Biochemist: The site on this bacterial PadR-like transcriptional regulator mixes greasy helical surface with charged side chains and polar loops. How does a small binder cover the one while satisfying the other?

The target sequence is MLELATLGILQSKPLHGYRLKQQLEQFMSGCISVNYGAIYPLLRRLEERGDITTLIQEAGEAGPSRKIYSITSQGAIAFRRKMLEHPHESWVNARSRFIIKYFFFSHLEPAERIKLLEHRIMVCRLRLETLEVQPIPSDDFYEIAVWHRFIAVIKEELEWLNQRLALEQRQELESRN

The starting minibinder is MEKLSREEMKKKVDKMNSDELSKLLAELSKEGAKNKEAQRLVFAFFLADMSGGFASDEAYFKFFKETIVELNEIVNS

Structure prediction before any mutation:
Amino acid sequence: MLELATLGILQSKPLHGYRLKQQLEQFMSGCISVNYGAIYPLLRRLEERGDITTLIQEAGEAGPSRKIYSITSQGAIAFRRKMLEHPHESWVNARSRFIIKYFFFSHLEPAERIKLLEHRIMVCRLRLETLEVQPIPSDDFYEIAVWHRFIAVIKEELEWLNQRLALEQRQELESRN
Amino acid sequence: MEKLSREEMKKKVDKMNSDELSKLLAELSKEGAKNKEAQRLVFAFFLADMSGGFASDEAYFKFFKETIVELNEIVNS
Repeated sequence: MLELATLGILQSKPLHGYRLKQQLEQFMSGCISVNYGAIYPLLRRLEERGDITTLIQEAGEAGPSRKIYSITSQGAIAFRRKMLEHPHESWVNARSRFIIKYFFFSHLEPAERIKLLEHRIMVCRLRLETLEVQPIPSDDFYEIAVWHRFIAVIKEELEWLNQRLALEQRQELESRN
Repeated sequence: MEKLSREEMKKKVDKMNSDELSKLLAELSKEGAKNKEAQRLVFAFFLADMSGGFASDEAYFKFFKETIVELNEIVNS
């Protein structure tokens, strides 16, 4: 997730390391599995691979030299590959990754956006089906409430996803005309 | 659904991706829908899965695969 978000943010403009770290922390503050201590090691690896470049902004009268991070053409290709992949990851991480992907949907083609939405809908529907196929496995009032909460969360996500898919499909049809 | 031994199921799930594991869980959950032990196992799985308390994605998939193997045993018993 951190690599995807880093490349996505740098798609907009080059940033000083401090600003990039600050934006990543703010952007991903709702993600429970992110290790922000890995930001500078990640930037080093991205530069070594050629996905980003650094420039030293030389000291002017106003302040000291700073590193500016900029995405390369290779980095833009890597970003797009990361947008379209489905990594082998937990349910919670996959859900967080999809929201990050949706934030950057403007970088994708309409057909790619539709495919990502359809895949997430299929995954959520399968889970809902699994939860609903059997009676609630408990007589405990609080355990029953947790089970219903799981179902309600998935149904709410599916409603949002279906609305987003309908918007993408309408836009695709209008663009053909 | 084809009945598999514990070892056959272990081999089957070892190379599965997330989508394949989810489909298999759905199938076994349907077969075990009237079995209380199966119901409790599926509930325990989703409690852990949706709470997100795994140290790594590897630990998550180890747990997922183990759940499927145990659910298969219950359904076939």

Structural biologist: Every structure and binding effect here is a computed prediction, with nothing measured. The binder has 77 residues, so any higher residue number belongs to the target.

Biochemist: The first candidate is Ala33Ser, in a binder loop resting on target Gln134. What happens?

Structural biologist: Predicted binding is essentially unchanged. Serine rests on the same residue, and its hydroxyl finds no target partner. The starting design remains the current lead.

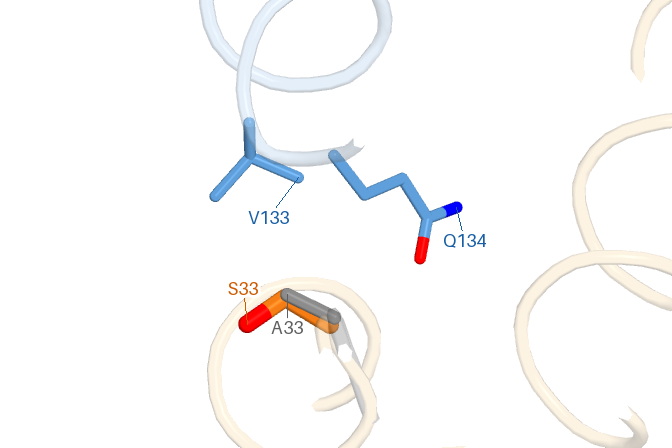
Ala33Ser near Val133 and Gln134, with the old side chain gray, the new one orange and target residues blue. Dashes in these pictures mark polar contacts in a single prediction; the text goes by what most predictions agree on, which may be fewer bonds.

Biochemist: What about Ser22Asp, Asp49Glu and Asp57Ala together? Ser22 touches Leu126, while Asp49 lies against Trp91 and salt-bridges Arg127. Asp57 hydrogen-bonds to Asn93 and the Ser90 backbone, close to negatively charged Glu89.

Structural biologist: The predicted effect is neutral, so none is kept. Glu49 preserves its contacts, Asp22 pairs with Arg127, and Ala57 only grazes His88 and Glu89. Gains and losses may cancel.

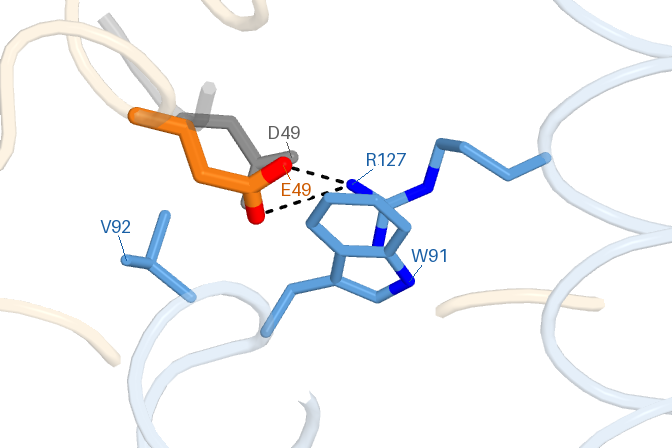
Asp49Glu with target Trp91, Val92 and Arg127.

Biochemist: Tyr60, in the binder's fourth helix, leans on Ser90. How does Tyr60His fare?

Structural biologist: It makes no appreciable difference to predicted binding. Histidine adds a hydrogen bond to the Glu89 backbone, but packing slips elsewhere, including binder Leu25 against Thr130.

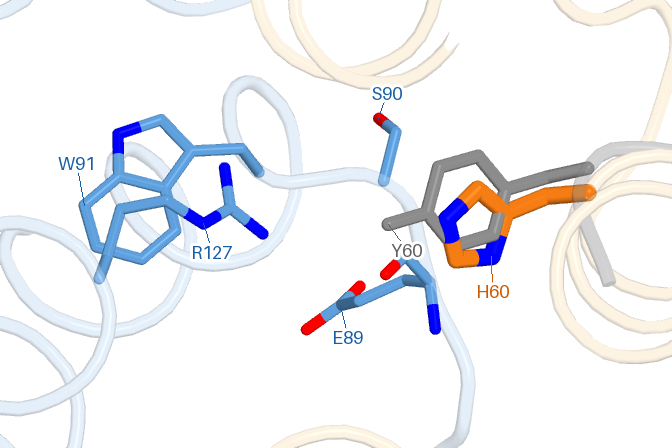
Tyr60His with target Glu89, Ser90, Trp91 and Arg127.

Biochemist: And Tyr60Arg, at that same contact with Ser90?

Structural biologist: The prediction is again level. Arginine makes the same backbone bond, with the same packing losses, and brings positive charge near Arg127. The position seems tolerant, and tyrosine stays.

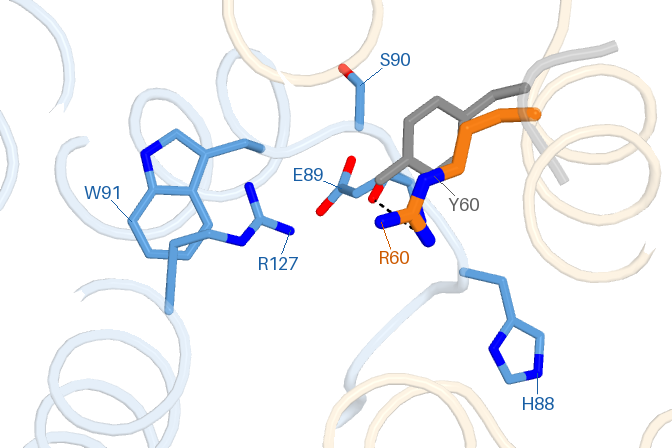
Tyr60Arg with target His88, Glu89, Ser90, Trp91 and Arg127.

Biochemist: Next come Asp19Leu, Gln39Asn and Asp49Phe. Asp19 hydrogen-bonds to His119, Gln39 lies against Gln134 and Pro137, and Asp49 pairs with Arg127.

Structural biologist: Together they are predicted to impair binding and are dropped. The binder has no reliable modelled placement, so new contacts cannot be read. Removing polar anchors is a plausible cause, but no single edit can be blamed.

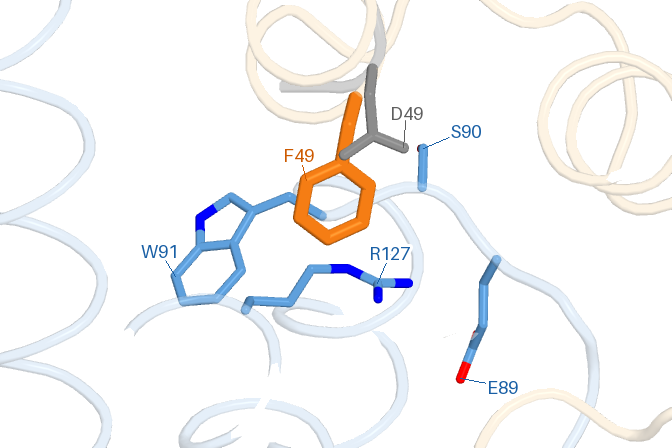
Asp49Phe with target Glu89, Ser90, Trp91 and Arg127.

Biochemist: Leu47, in the third helix, packs against target Phe150. What does Leu47Gln do?

Structural biologist: It is predicted to improve binding, giving a new current lead. Glutamine only brushes Phe150, so the contacts don't explain the gain. Perhaps a polar group suits this edge of the greasy patch.

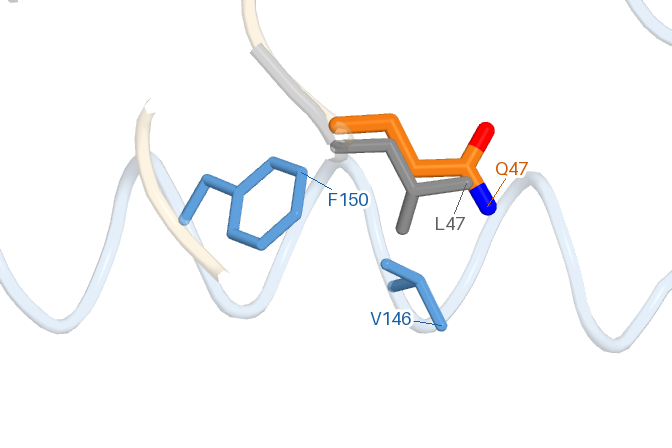
Leu47Gln with target Val146 and Phe150.

Biochemist: Ser29, in the second helix, makes a hydrogen bond involving backbone with Gln134. What about Ser29Gln?

Structural biologist: The predicted effect is negative, so serine stays. Glutamine bonds to Gln134 and reaches Thr130 and Val133, but binder Lys23 loses Leu126 and Phe43 loses Glu143. The longer side chain may shift the binder's seating.

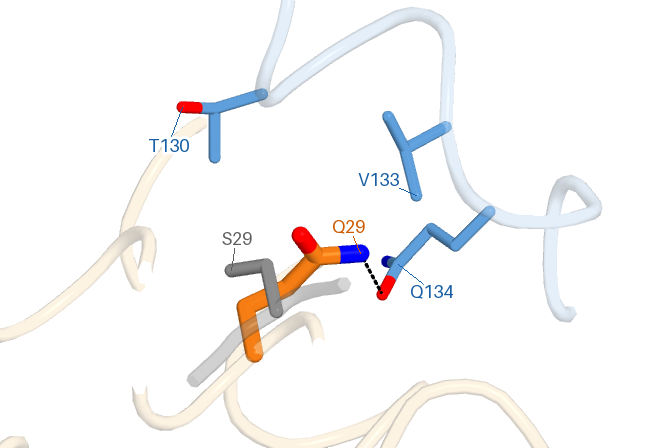
Ser29Gln with target Thr130, Val133 and Gln134.

Biochemist: Consider Ala26Val, Phe46Val and Ser51Met. Ala26 touches Leu126, Phe46 spreads over Arg127, Thr130, Leu131 and Trp147, and Ser51 skims Val92 and Phe150.

Structural biologist: This candidate is predicted to improve binding greatly and becomes the current lead. Val26 touches both Leu126 and Glu129, Val46 keeps Leu131 and Trp147, and Met51 still makes little contact. Binder Lys30 gains a salt bridge to Glu129. Redistributing bulk may seat the helices better, though the credit belongs to the whole set.

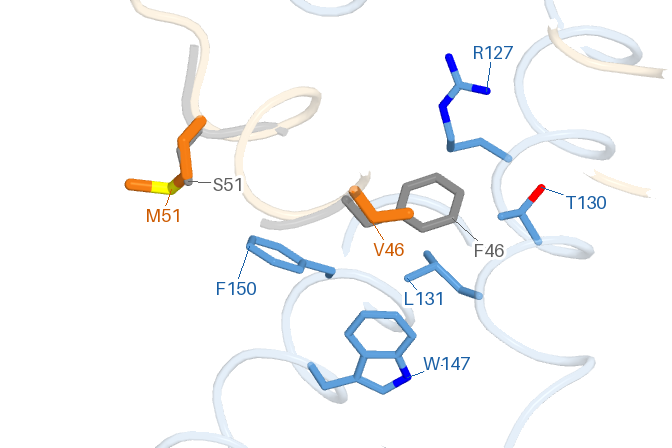
Phe46Val and Ser51Met with target Arg127, Thr130, Leu131, Trp147 and Phe150.

Biochemist: Phe45 only lightly touches Arg127. What follows from Phe45Met?

Structural biologist: Predicted binding suffers, and the edit is discarded. Methionine has no steady target contact, and binder Ala33 loses Gln134. The ring may help support the binder's own helices, though the contacts leave that open.

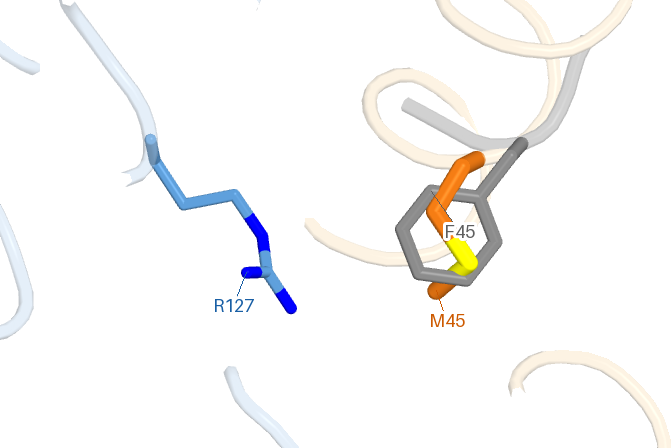
Phe45Met with target Arg127.

Biochemist: Leu25 sits against Thr130 on the target helix. How about Leu25His?

Structural biologist: That is predicted to impair binding, so leucine stays. Histidine hardly reaches Thr130, and binder Ser22 loses Leu126. A flat, polar ring probably fits here less well than a branched hydrocarbon.

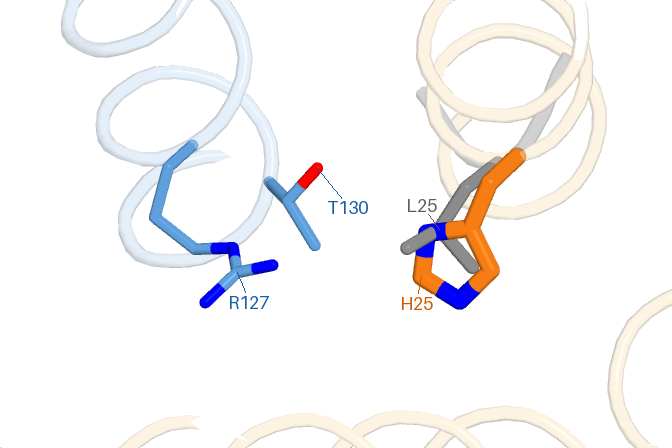
Leu25His with target Arg127 and Thr130.

Biochemist: Gln39 now lies along Gln134, Pro135 and Pro137, with a backbone-mediated hydrogen bond to Gln134. What does Gln39Met give?

Structural biologist: A negative predicted effect, leaving the current lead in place. Methionine keeps the prolines but loses Gln134, hydrogen bond included. This loop seems to want a polar partner as well as packing.

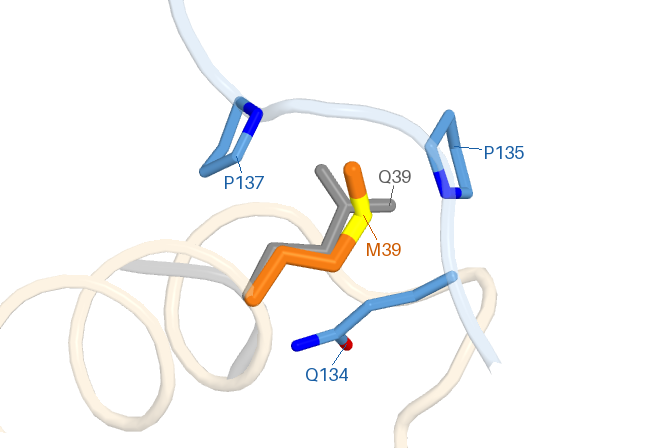
Gln39Met with target Gln134, Pro135 and Pro137.

Biochemist: Back at the leucine touching Thr130, what about Leu25Arg?

Structural biologist: It too is predicted to impair binding and is set aside. Arginine keeps the Thr130 contact but puts positive charge near Arg127. Repulsion may contribute, though the histidine result suggests that losing a nonpolar side chain matters in itself.

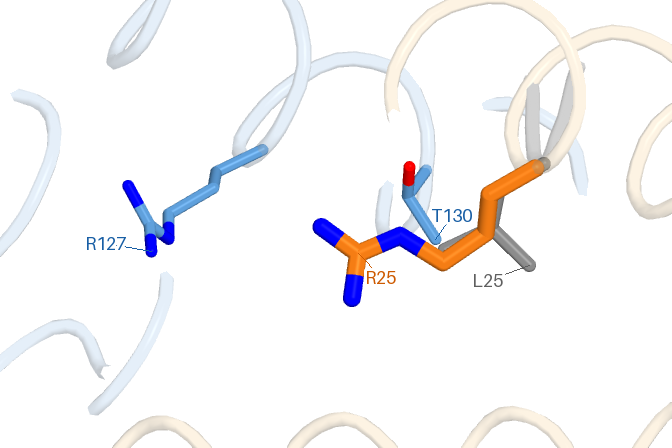
Leu25Arg with target Arg127 and Thr130.

Biochemist: Phe43 packs against Pro137 and Trp147. What does Phe43Tyr change?

Structural biologist: Predicted binding holds steady, and phenylalanine stays. Tyrosine keeps that packing and hydrogen-bonds to the Glu143 backbone. The bond may merely repay the cost of taking the hydroxyl out of water.

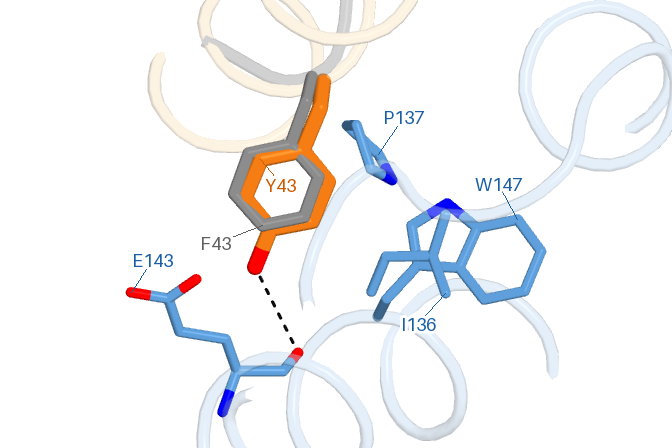
Phe43Tyr with target Ile136, Pro137, Glu143 and Trp147.

Biochemist: Asp57 still sits beside Glu89, bonding to Asn93 and the Ser90 backbone. How does Asp57Thr do?

Structural biologist: The predicted effect is positive, making this the current lead. Threonine gives up those bonds and settles against His88, while binder Asp49 gains a backbone-to-backbone bond with Trp91 and Ser18 bonds to His88. Relief of charge repulsion probably helps. Alanine also removed that charge without a net gain, albeit among other edits, so threonine's packing may matter too.

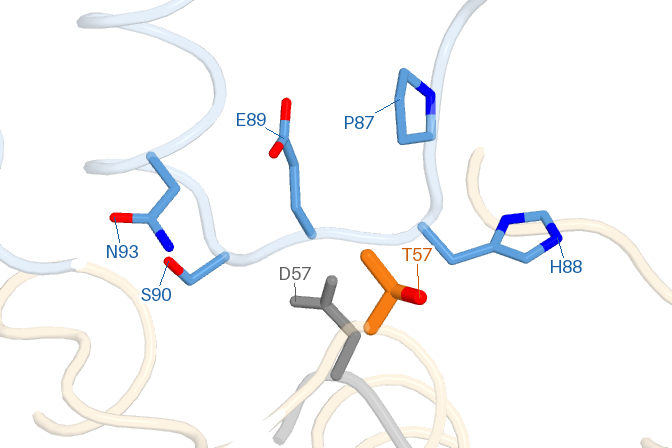
Asp57Thr with target Pro87, His88, Glu89, Ser90 and Asn93.

Biochemist: Asp49 now touches Ser90 and Trp91, bonds to the backbone of Trp91 and Val92, and salt-bridges Arg127. What about Asp49Gln?

Structural biologist: It is predicted to impair binding severely and is not kept. Glutamine retains the backbone bonds, but the salt bridge disappears, as does binder Ser22's bond to Arg127. Negative charge looks important here, consistent with the level result for the glutamate candidate and the decline for the phenylalanine one, though both carried other edits.

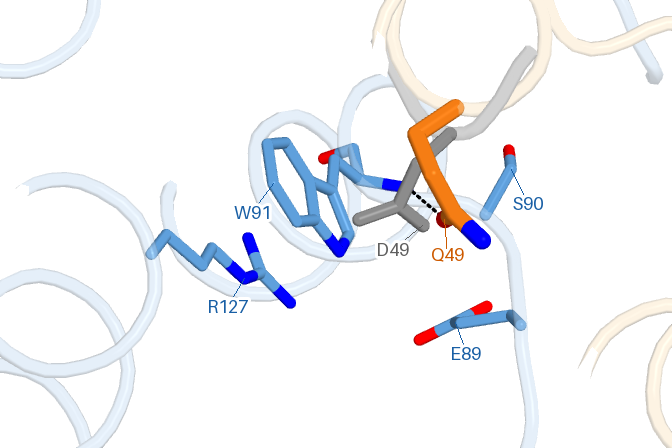
Asp49Gln with target Glu89, Ser90, Trp91 and Arg127.

Biochemist: Which design comes out best overall?

Structural biologist: The one carrying Ala26Val, Phe46Val, Leu47Gln, Ser51Met and Asp57Thr. It is predicted to bind far better than the start, with a confidently modelled interface.

Its sequence is MEKLSREEMKKKVDKMNSDELSKLLVELSKEGAKNKEAQRLVFAFVQADMMGGFASTEAYFKFFKETIVELNEIVNS

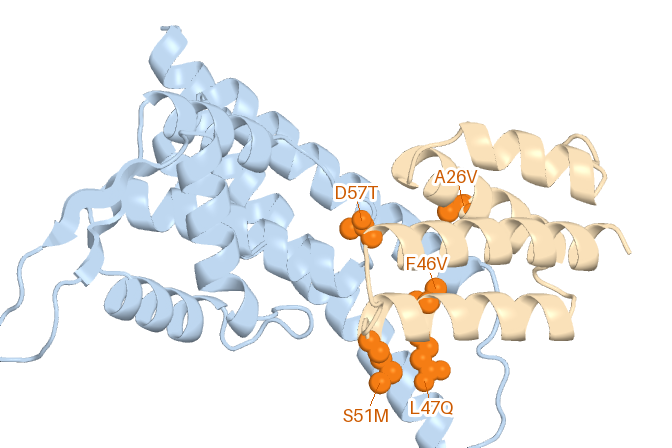
The final complex, with the target pale blue, the binder pale orange and side chains that differ from the start as orange spheres.

Biochemist: So what does this target want from a binder?

Structural biologist: The predictions favor an acidic residue at binder position 49, pairing with target Arg127 beside the backbone of Trp91 and Val92. Around it they favor nonpolar cover: Leu25 on Thr130, an aromatic ring at 43 against Pro137 and Trp147, and Phe45 near Arg127. The valines at 26 and 46 are supported as a set with Met51. Binder Met50 covers Trp91, Phe150, Val153 and Ile154, and Lys30 pairs with Glu129, though neither is varied.

At the margins, the predictions favor glutamine at 39 and 47 and neutral threonine at 57, while 33 and 60 tolerate the alternatives tried. They argue against losing the charge at 49, placing an acid at 57 beside Glu89, putting histidine or arginine at 25, or lengthening 29 to glutamine. An extra hydrogen bond alone is no assurance of better predicted binding.